Engineer: The target is a DUF1827 family protein from Latilactobacillus, possibly a single domain of it: MRLINITNSYHRLVTQQLATTKADYVSVYSLGKTTVLFTRSSKTREILLKNDKRHIQQAEIDFVLKELVDIDSTDDVEILNDGSLVEITIPTPSTTAS

The starting antibody Fv, numbered sequentially along each chain, is: VH: EVQLLESGGGLVQPGGSLRLSCAASGFTLEGSTTMWVRQAPGKGLEWVSGIDRRFGRPVYADSVKGRFTISRDNSKNTLYLQMNSLRAEDTAVYYCAYNQYDFDTGKPRDIWGQGTMVTVSS VL: DIQMTQSPSTLSASVGDRVTITCRASQSIYNLLAWYQQKPGKAPKLLIYKAKKLQSGVPSRFSGSGSGTEFTLTISSLQPDDFATYYCQQDFNLWTFGQGTKVEIK

Analyst: All the structures and binding outcomes here come from computational prediction, not measurement.

Engineer: With histidine in place of heavy Tyr101, is the binder stronger or weaker than the starting design?

Analyst: Weaker, by prediction. Tyr101, in CDR-H3, hydrogen-bonds to target Asp76 and lies against Glu78. The variant has no reliable placement, and in this setting the shorter histidine may fail to replace that bond.

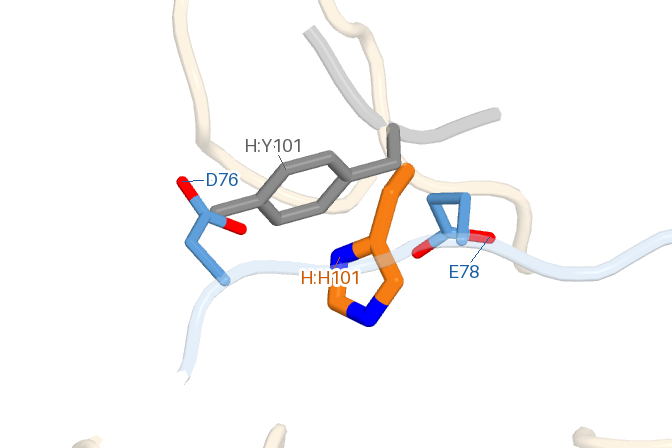
Histidine in place of heavy Tyr101, overlaid on the earlier pose by target Asp76 and Glu78, with the old side chain gray, the new orange and target residues blue. Each close-up shows one of several predicted models, with close polar atoms joined by dashes; some don't hold up in repeat predictions, and the text doesn't count them.

Engineer: What do lysine in place of heavy Arg57 and valine in place of heavy Phe103 do to the complex's strength?

Analyst: They are predicted to weaken it greatly, leaving its arrangement uncertain. Arg57 forms a salt bridge with target Asp82, while Phe103 covers target Thr44, Asp76, Glu78, Thr89, Ile90 and Pro91. Lysine keeps the charge, so I suspect the small valine, but the changes aren't separated.

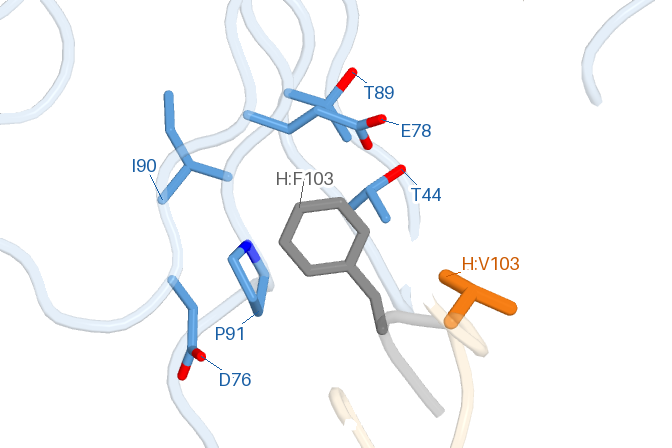
Valine in place of heavy Phe103, with target Thr44, Glu78, Ile90 and Pro91.

Engineer: What is the net effect of arginine in place of light Phe92?

Analyst: A large predicted loss in binding. Phe92, in CDR-L3, rests against target Gln58, Ile61 and Ile79, where a helix meets a strand. Arginine yields no convincing complex, probably because a charge suits those isoleucines poorly.

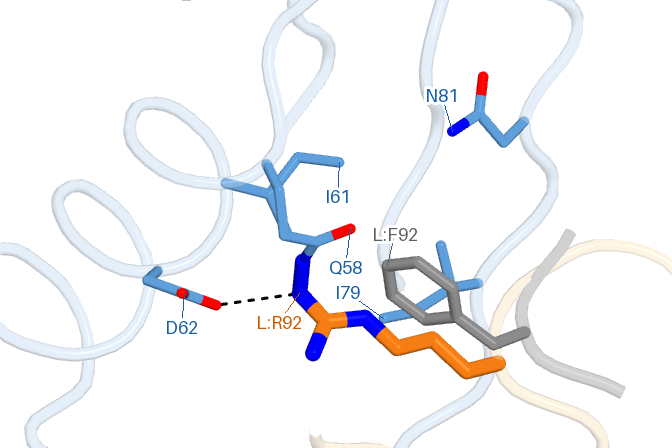
Arginine in place of light Phe92, with target Gln58, Ile61 and Ile79.

Engineer: Do tyrosine in place of heavy Arg53 and phenylalanine in place of light Leu32 make a stronger or weaker binder?

Analyst: A weaker one in the prediction, with no settled binding mode. Arg53, in CDR-H2, pairs with target Glu87, a salt bridge tyrosine cannot make. Leu32, in CDR-L1, touches target Val77 and Ile79. This trial alone can't assign the blame.

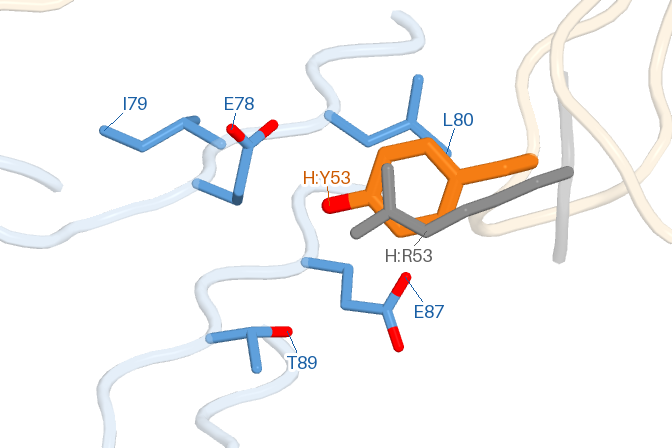
Tyrosine in place of heavy Arg53, overlaid on the earlier pose near target Leu80, Glu87 and Thr89.

Engineer: How do threonine in place of light Tyr30 and arginine in place of light Lys52 affect the complex?

Analyst: They weaken it sharply in the model, which cannot place the variant reliably. Tyr30 hydrogen-bonds to target Asp62 and leans on Leu65 and Ile79. Lys52 has no consistent target contact, so threonine's short reach is the likelier cause, though unproven.

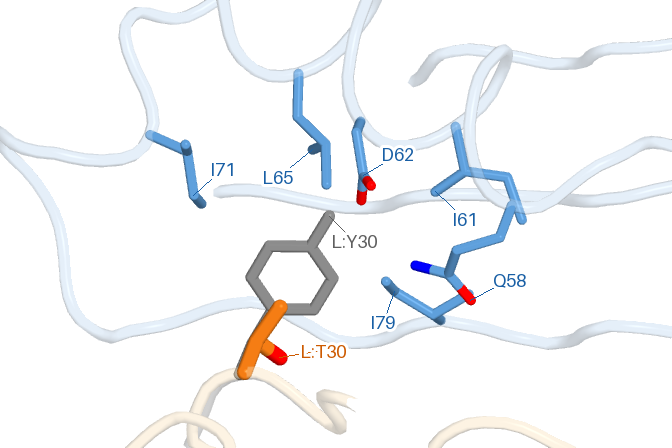
Threonine in place of light Tyr30, overlaid on the earlier pose near target Asp62, Leu65 and Ile79.

Engineer: What is the net effect of arginine in place of heavy Phe103 and tyrosine in place of light Gln27?

Analyst: A predicted loss in binding, and the docking becomes uncertain. The pair removes the ring beside target Ile90 and Pro91, plus the glutamine that hydrogen-bonds to target Gln58. Either could matter.

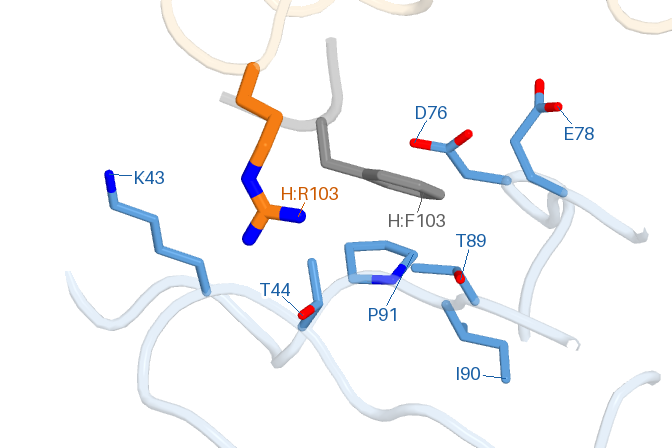
Arginine in place of heavy Phe103, overlaid on the earlier pose near target Thr44, Ile90 and Pro91.

Engineer: Is phenylalanine in place of light Leu32, by itself, stronger or weaker?

Analyst: Predicted stronger, and it becomes the current lead. The ring keeps leucine's contacts with target Val77 and Ile79 and adds Thr74, apparently filling the space better. Heavy Arg53 gains contact with target Leu80 and a hydrogen bond to Thr89, though light Gln27 loses its bond. This suggests Tyr53 caused the earlier pair's loss.

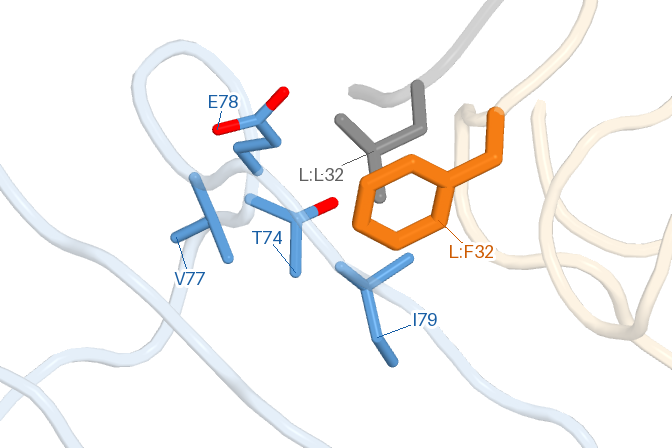
Phenylalanine in place of light Leu32, with target Thr74, Val77 and Ile79.

Engineer: What does leucine in place of heavy Arg54 do to the complex's strength?

Analyst: It greatly weakens the modelled complex, whose geometry is left unresolved. Arg54 forms salt bridges with target Glu46 and Glu87. Leucine presumably leaves those acidic strand residues short of a partner.

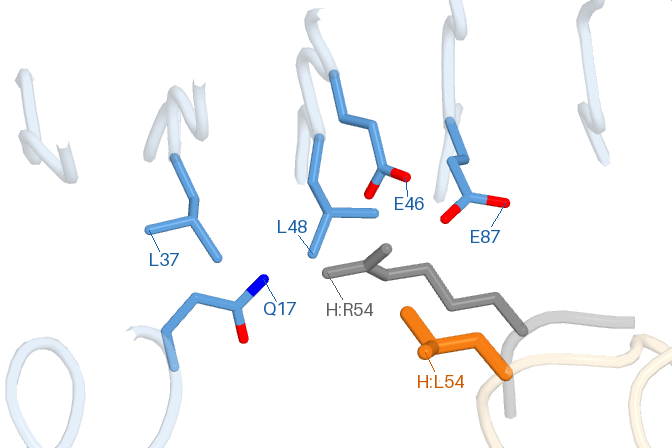
Leucine in place of heavy Arg54, overlaid on the earlier pose near target Glu46 and Glu87.

Engineer: And the net effect of glutamate in place of light Asn93?

Analyst: A large computed loss in binding. Asn93 sits against target Asn81, and the variant finds no dependable fit. Repulsion from neighboring target Asp82 is one possible reason.

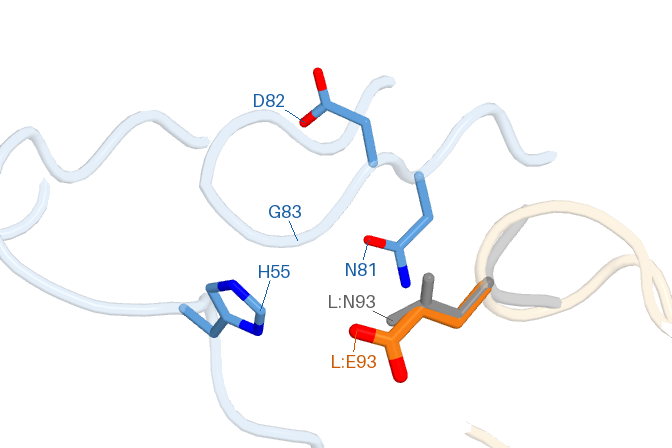
Glutamate in place of light Asn93, overlaid on the earlier pose near target Asn81 and Asp82.

Engineer: With isoleucine in place of heavy Phe103 and leucine in place of light Ile29, is it stronger or weaker than the current lead?

Analyst: Much weaker, by prediction, with no trustworthy placement. Ile29 makes no lasting target contact, although it could shape its loop. Isoleucine at heavy 103 stays hydrophobic but may not match the flat ring's spread across target Thr44, Ile90 and Pro91.

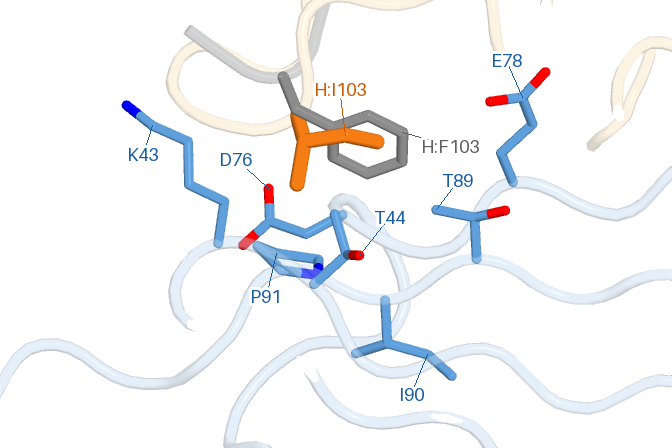
Isoleucine in place of heavy Phe103, with target Thr44, Thr89, Ile90 and Pro91.

Engineer: What do leucine in place of heavy Arg53 and leucine in place of light Phe32 do to the complex?

Analyst: They are expected to weaken it severely, and no clear arrangement emerges. One change undoes the earlier gain. The other removes salt bridges to target Glu78 and Glu87 and the hydrogen bond to Thr89, so both probably contribute.

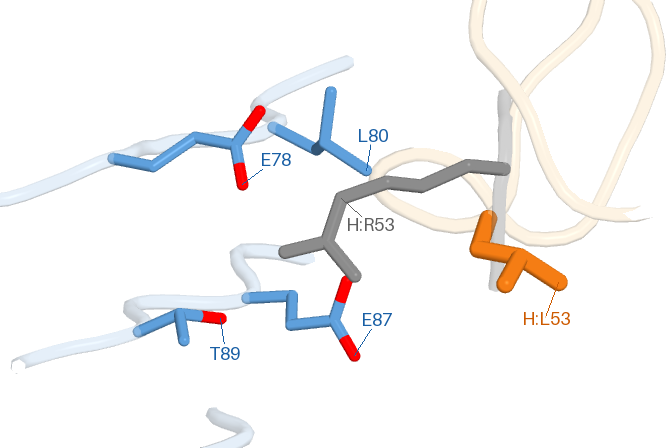
Leucine in place of heavy Arg53, overlaid on the earlier pose near target Glu78, Glu87 and Thr89.

Engineer: What is the net effect of isoleucine in place of heavy Asp52 and serine in place of light Asp91?

Analyst: A predicted gain in binding, so both carry into the current lead. Asp52 only grazes target Leu80, whereas isoleucine settles against it. Serine, like Asp91, just brushes target Ile79, but it removes a charge that lies near target Glu78 in the starting design. Shedding negative charge plausibly suits this acidic surface, though neither change can claim the credit alone.

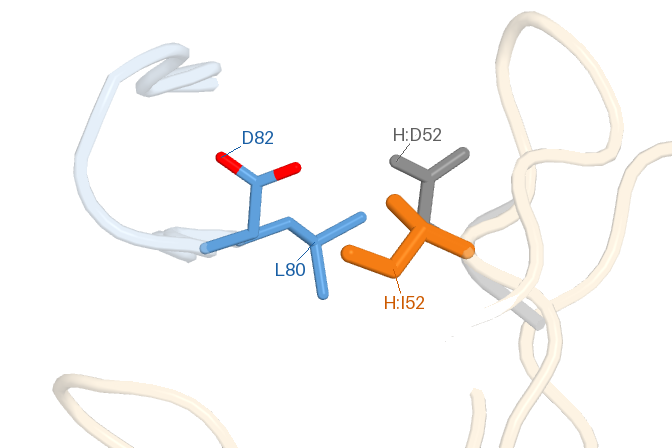
Isoleucine in place of heavy Asp52, with target Leu80 and Asp82.

Engineer: Does asparagine in place of light Lys50 give a stronger or weaker binder?

Analyst: A far weaker one in the model. Lys50, in CDR-L2, hydrogen-bonds to the target backbone at Thr74, Asp75 and Val77. Asparagine keeps only the Asp75 bond, suggesting this loop needs lysine's reach and charged tip.

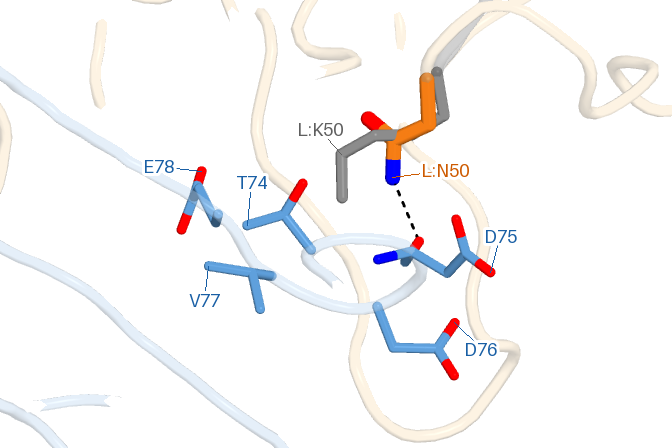
Asparagine in place of light Lys50, with target Thr74, Asp75 and Val77.

Engineer: How do phenylalanine in place of heavy Tyr101 and leucine in place of light Phe92 affect the complex?

Analyst: They greatly reduce its predicted strength and leave the docking in doubt. Tyr101 now just lies against target Glu78, which phenylalanine could also do. That points tentatively to losing the Phe92 ring from target Ile61 and Ile79.

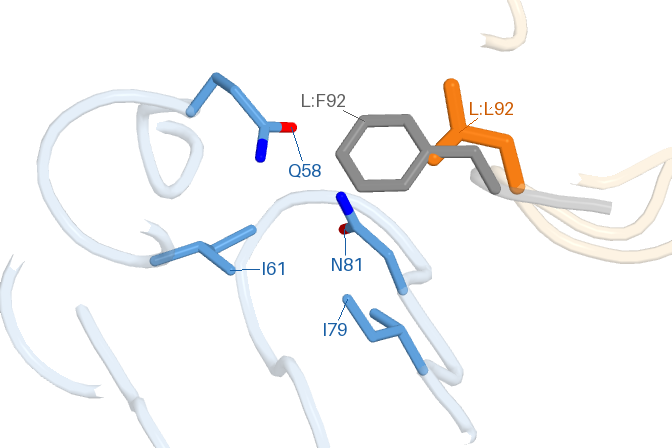
Leucine in place of light Phe92, with target Gln58, Ile61, Ile79 and Asn81.

Engineer: What is the net effect of histidine in place of heavy Tyr101, this time in the current lead?

Analyst: No net effect is predicted, so tyrosine stays. Both rings rest against target Glu78. Unlike the starting design, this lead has no Tyr101 bond to target Asp76 to lose, which may explain the different outcome.

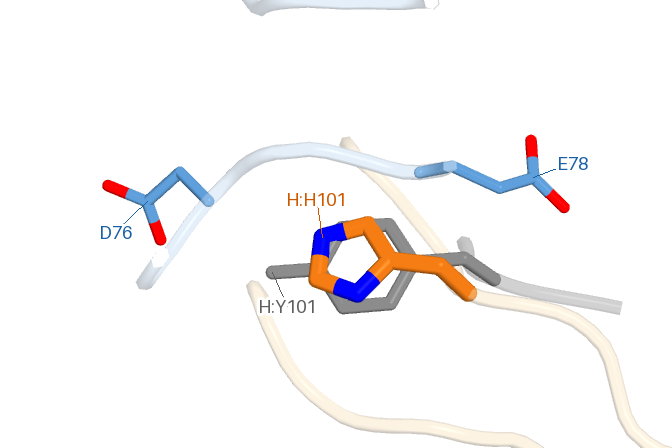
Histidine in place of heavy Tyr101, with target Asp76 and Glu78.

Engineer: Is phenylalanine in place of light Asn31 stronger or weaker?

Analyst: Stronger, by prediction, and it joins the current lead. Asn31 hydrogen-bonds to target Thr74 and Asp75, while the ring lies against Ile71, Asp75 and Val77. Covering that nonpolar surface seems to outweigh the lost bonds. Light Tyr30 gives up some contacts, but heavy Tyr101 and light Gln27 regain their hydrogen bonds.

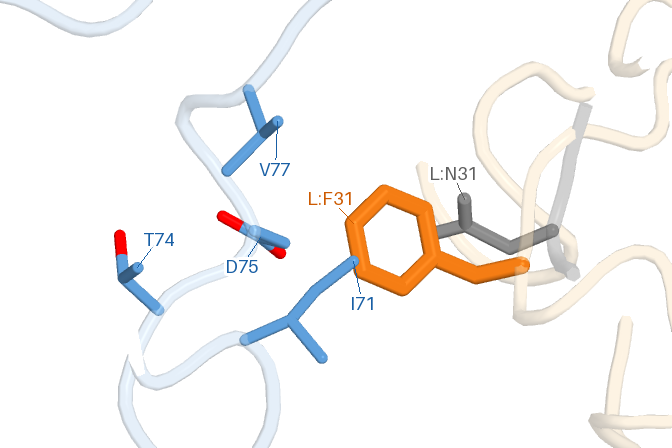
Phenylalanine in place of light Asn31, with target Ile71, Thr74, Asp75 and Val77.

Engineer: What does leucine in place of light Lys50 do to the complex's strength?

Analyst: It is predicted to weaken it greatly. Here lysine bonds to the target backbone at Asp75 and Val77 and forms a salt bridge with Glu78. Leucine can do neither and merely skims the loop.

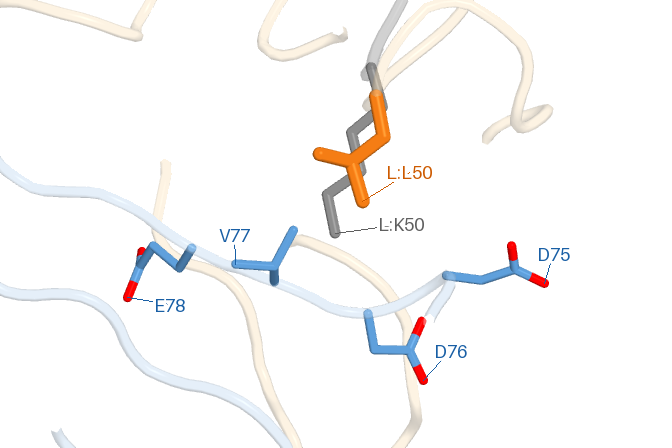
Leucine in place of light Lys50, with target Asp75, Asp76, Val77 and Glu78.

Engineer: Which design comes out best overall?

Analyst: The one with heavy Ile52 and light Phe31, Phe32 and Ser91. It has a confidently modelled interface and is predicted to bind far better than the start: VH: EVQLLESGGGLVQPGGSLRLSCAASGFTLEGSTTMWVRQAPGKGLEWVSGIIRRFGRPVYADSVKGRFTISRDNSKNTLYLQMNSLRAEDTAVYYCAYNQYDFDTGKPRDIWGQGTMVTVSS VL: DIQMTQSPSTLSASVGDRVTITCRASQSIYFFLAWYQQKPGKAPKLLIYKAKKLQSGVPSRFSGSGSGTEFTLTISSLQPDDFATYYCQQSFNLWTFGQGTKVEIK

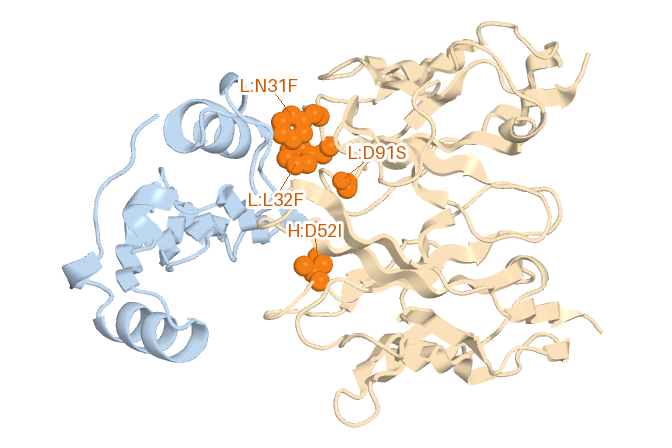
The final complex, with the target pale blue, the binder pale orange and the side chains that differ from the start as orange spheres.

Engineer: So what does this target want from a binder?

Analyst: The predictions favor positive side chains facing its acidic groups: light Lys50 at target Glu78 and the adjoining loop backbone, heavy Arg54 at target Glu46, and probably heavy Arg53 at target Glu87. They also favor aromatic rings on its nonpolar patches, with light Phe31 and Phe32 over target Ile71 and Val77, and light Phe92 against target Ile61 and Ile79. Light Tyr30, heavy Phe103 and the hydrophobic heavy Ile52 look valuable too, though that evidence comes only from paired changes.

The predictions argue against neutralizing those basic residues, shrinking those rings, or putting a positive charge at light 92 just because the target is acidic. They also favor keeping negative charge off light 93, and perhaps off heavy 52 and light 91.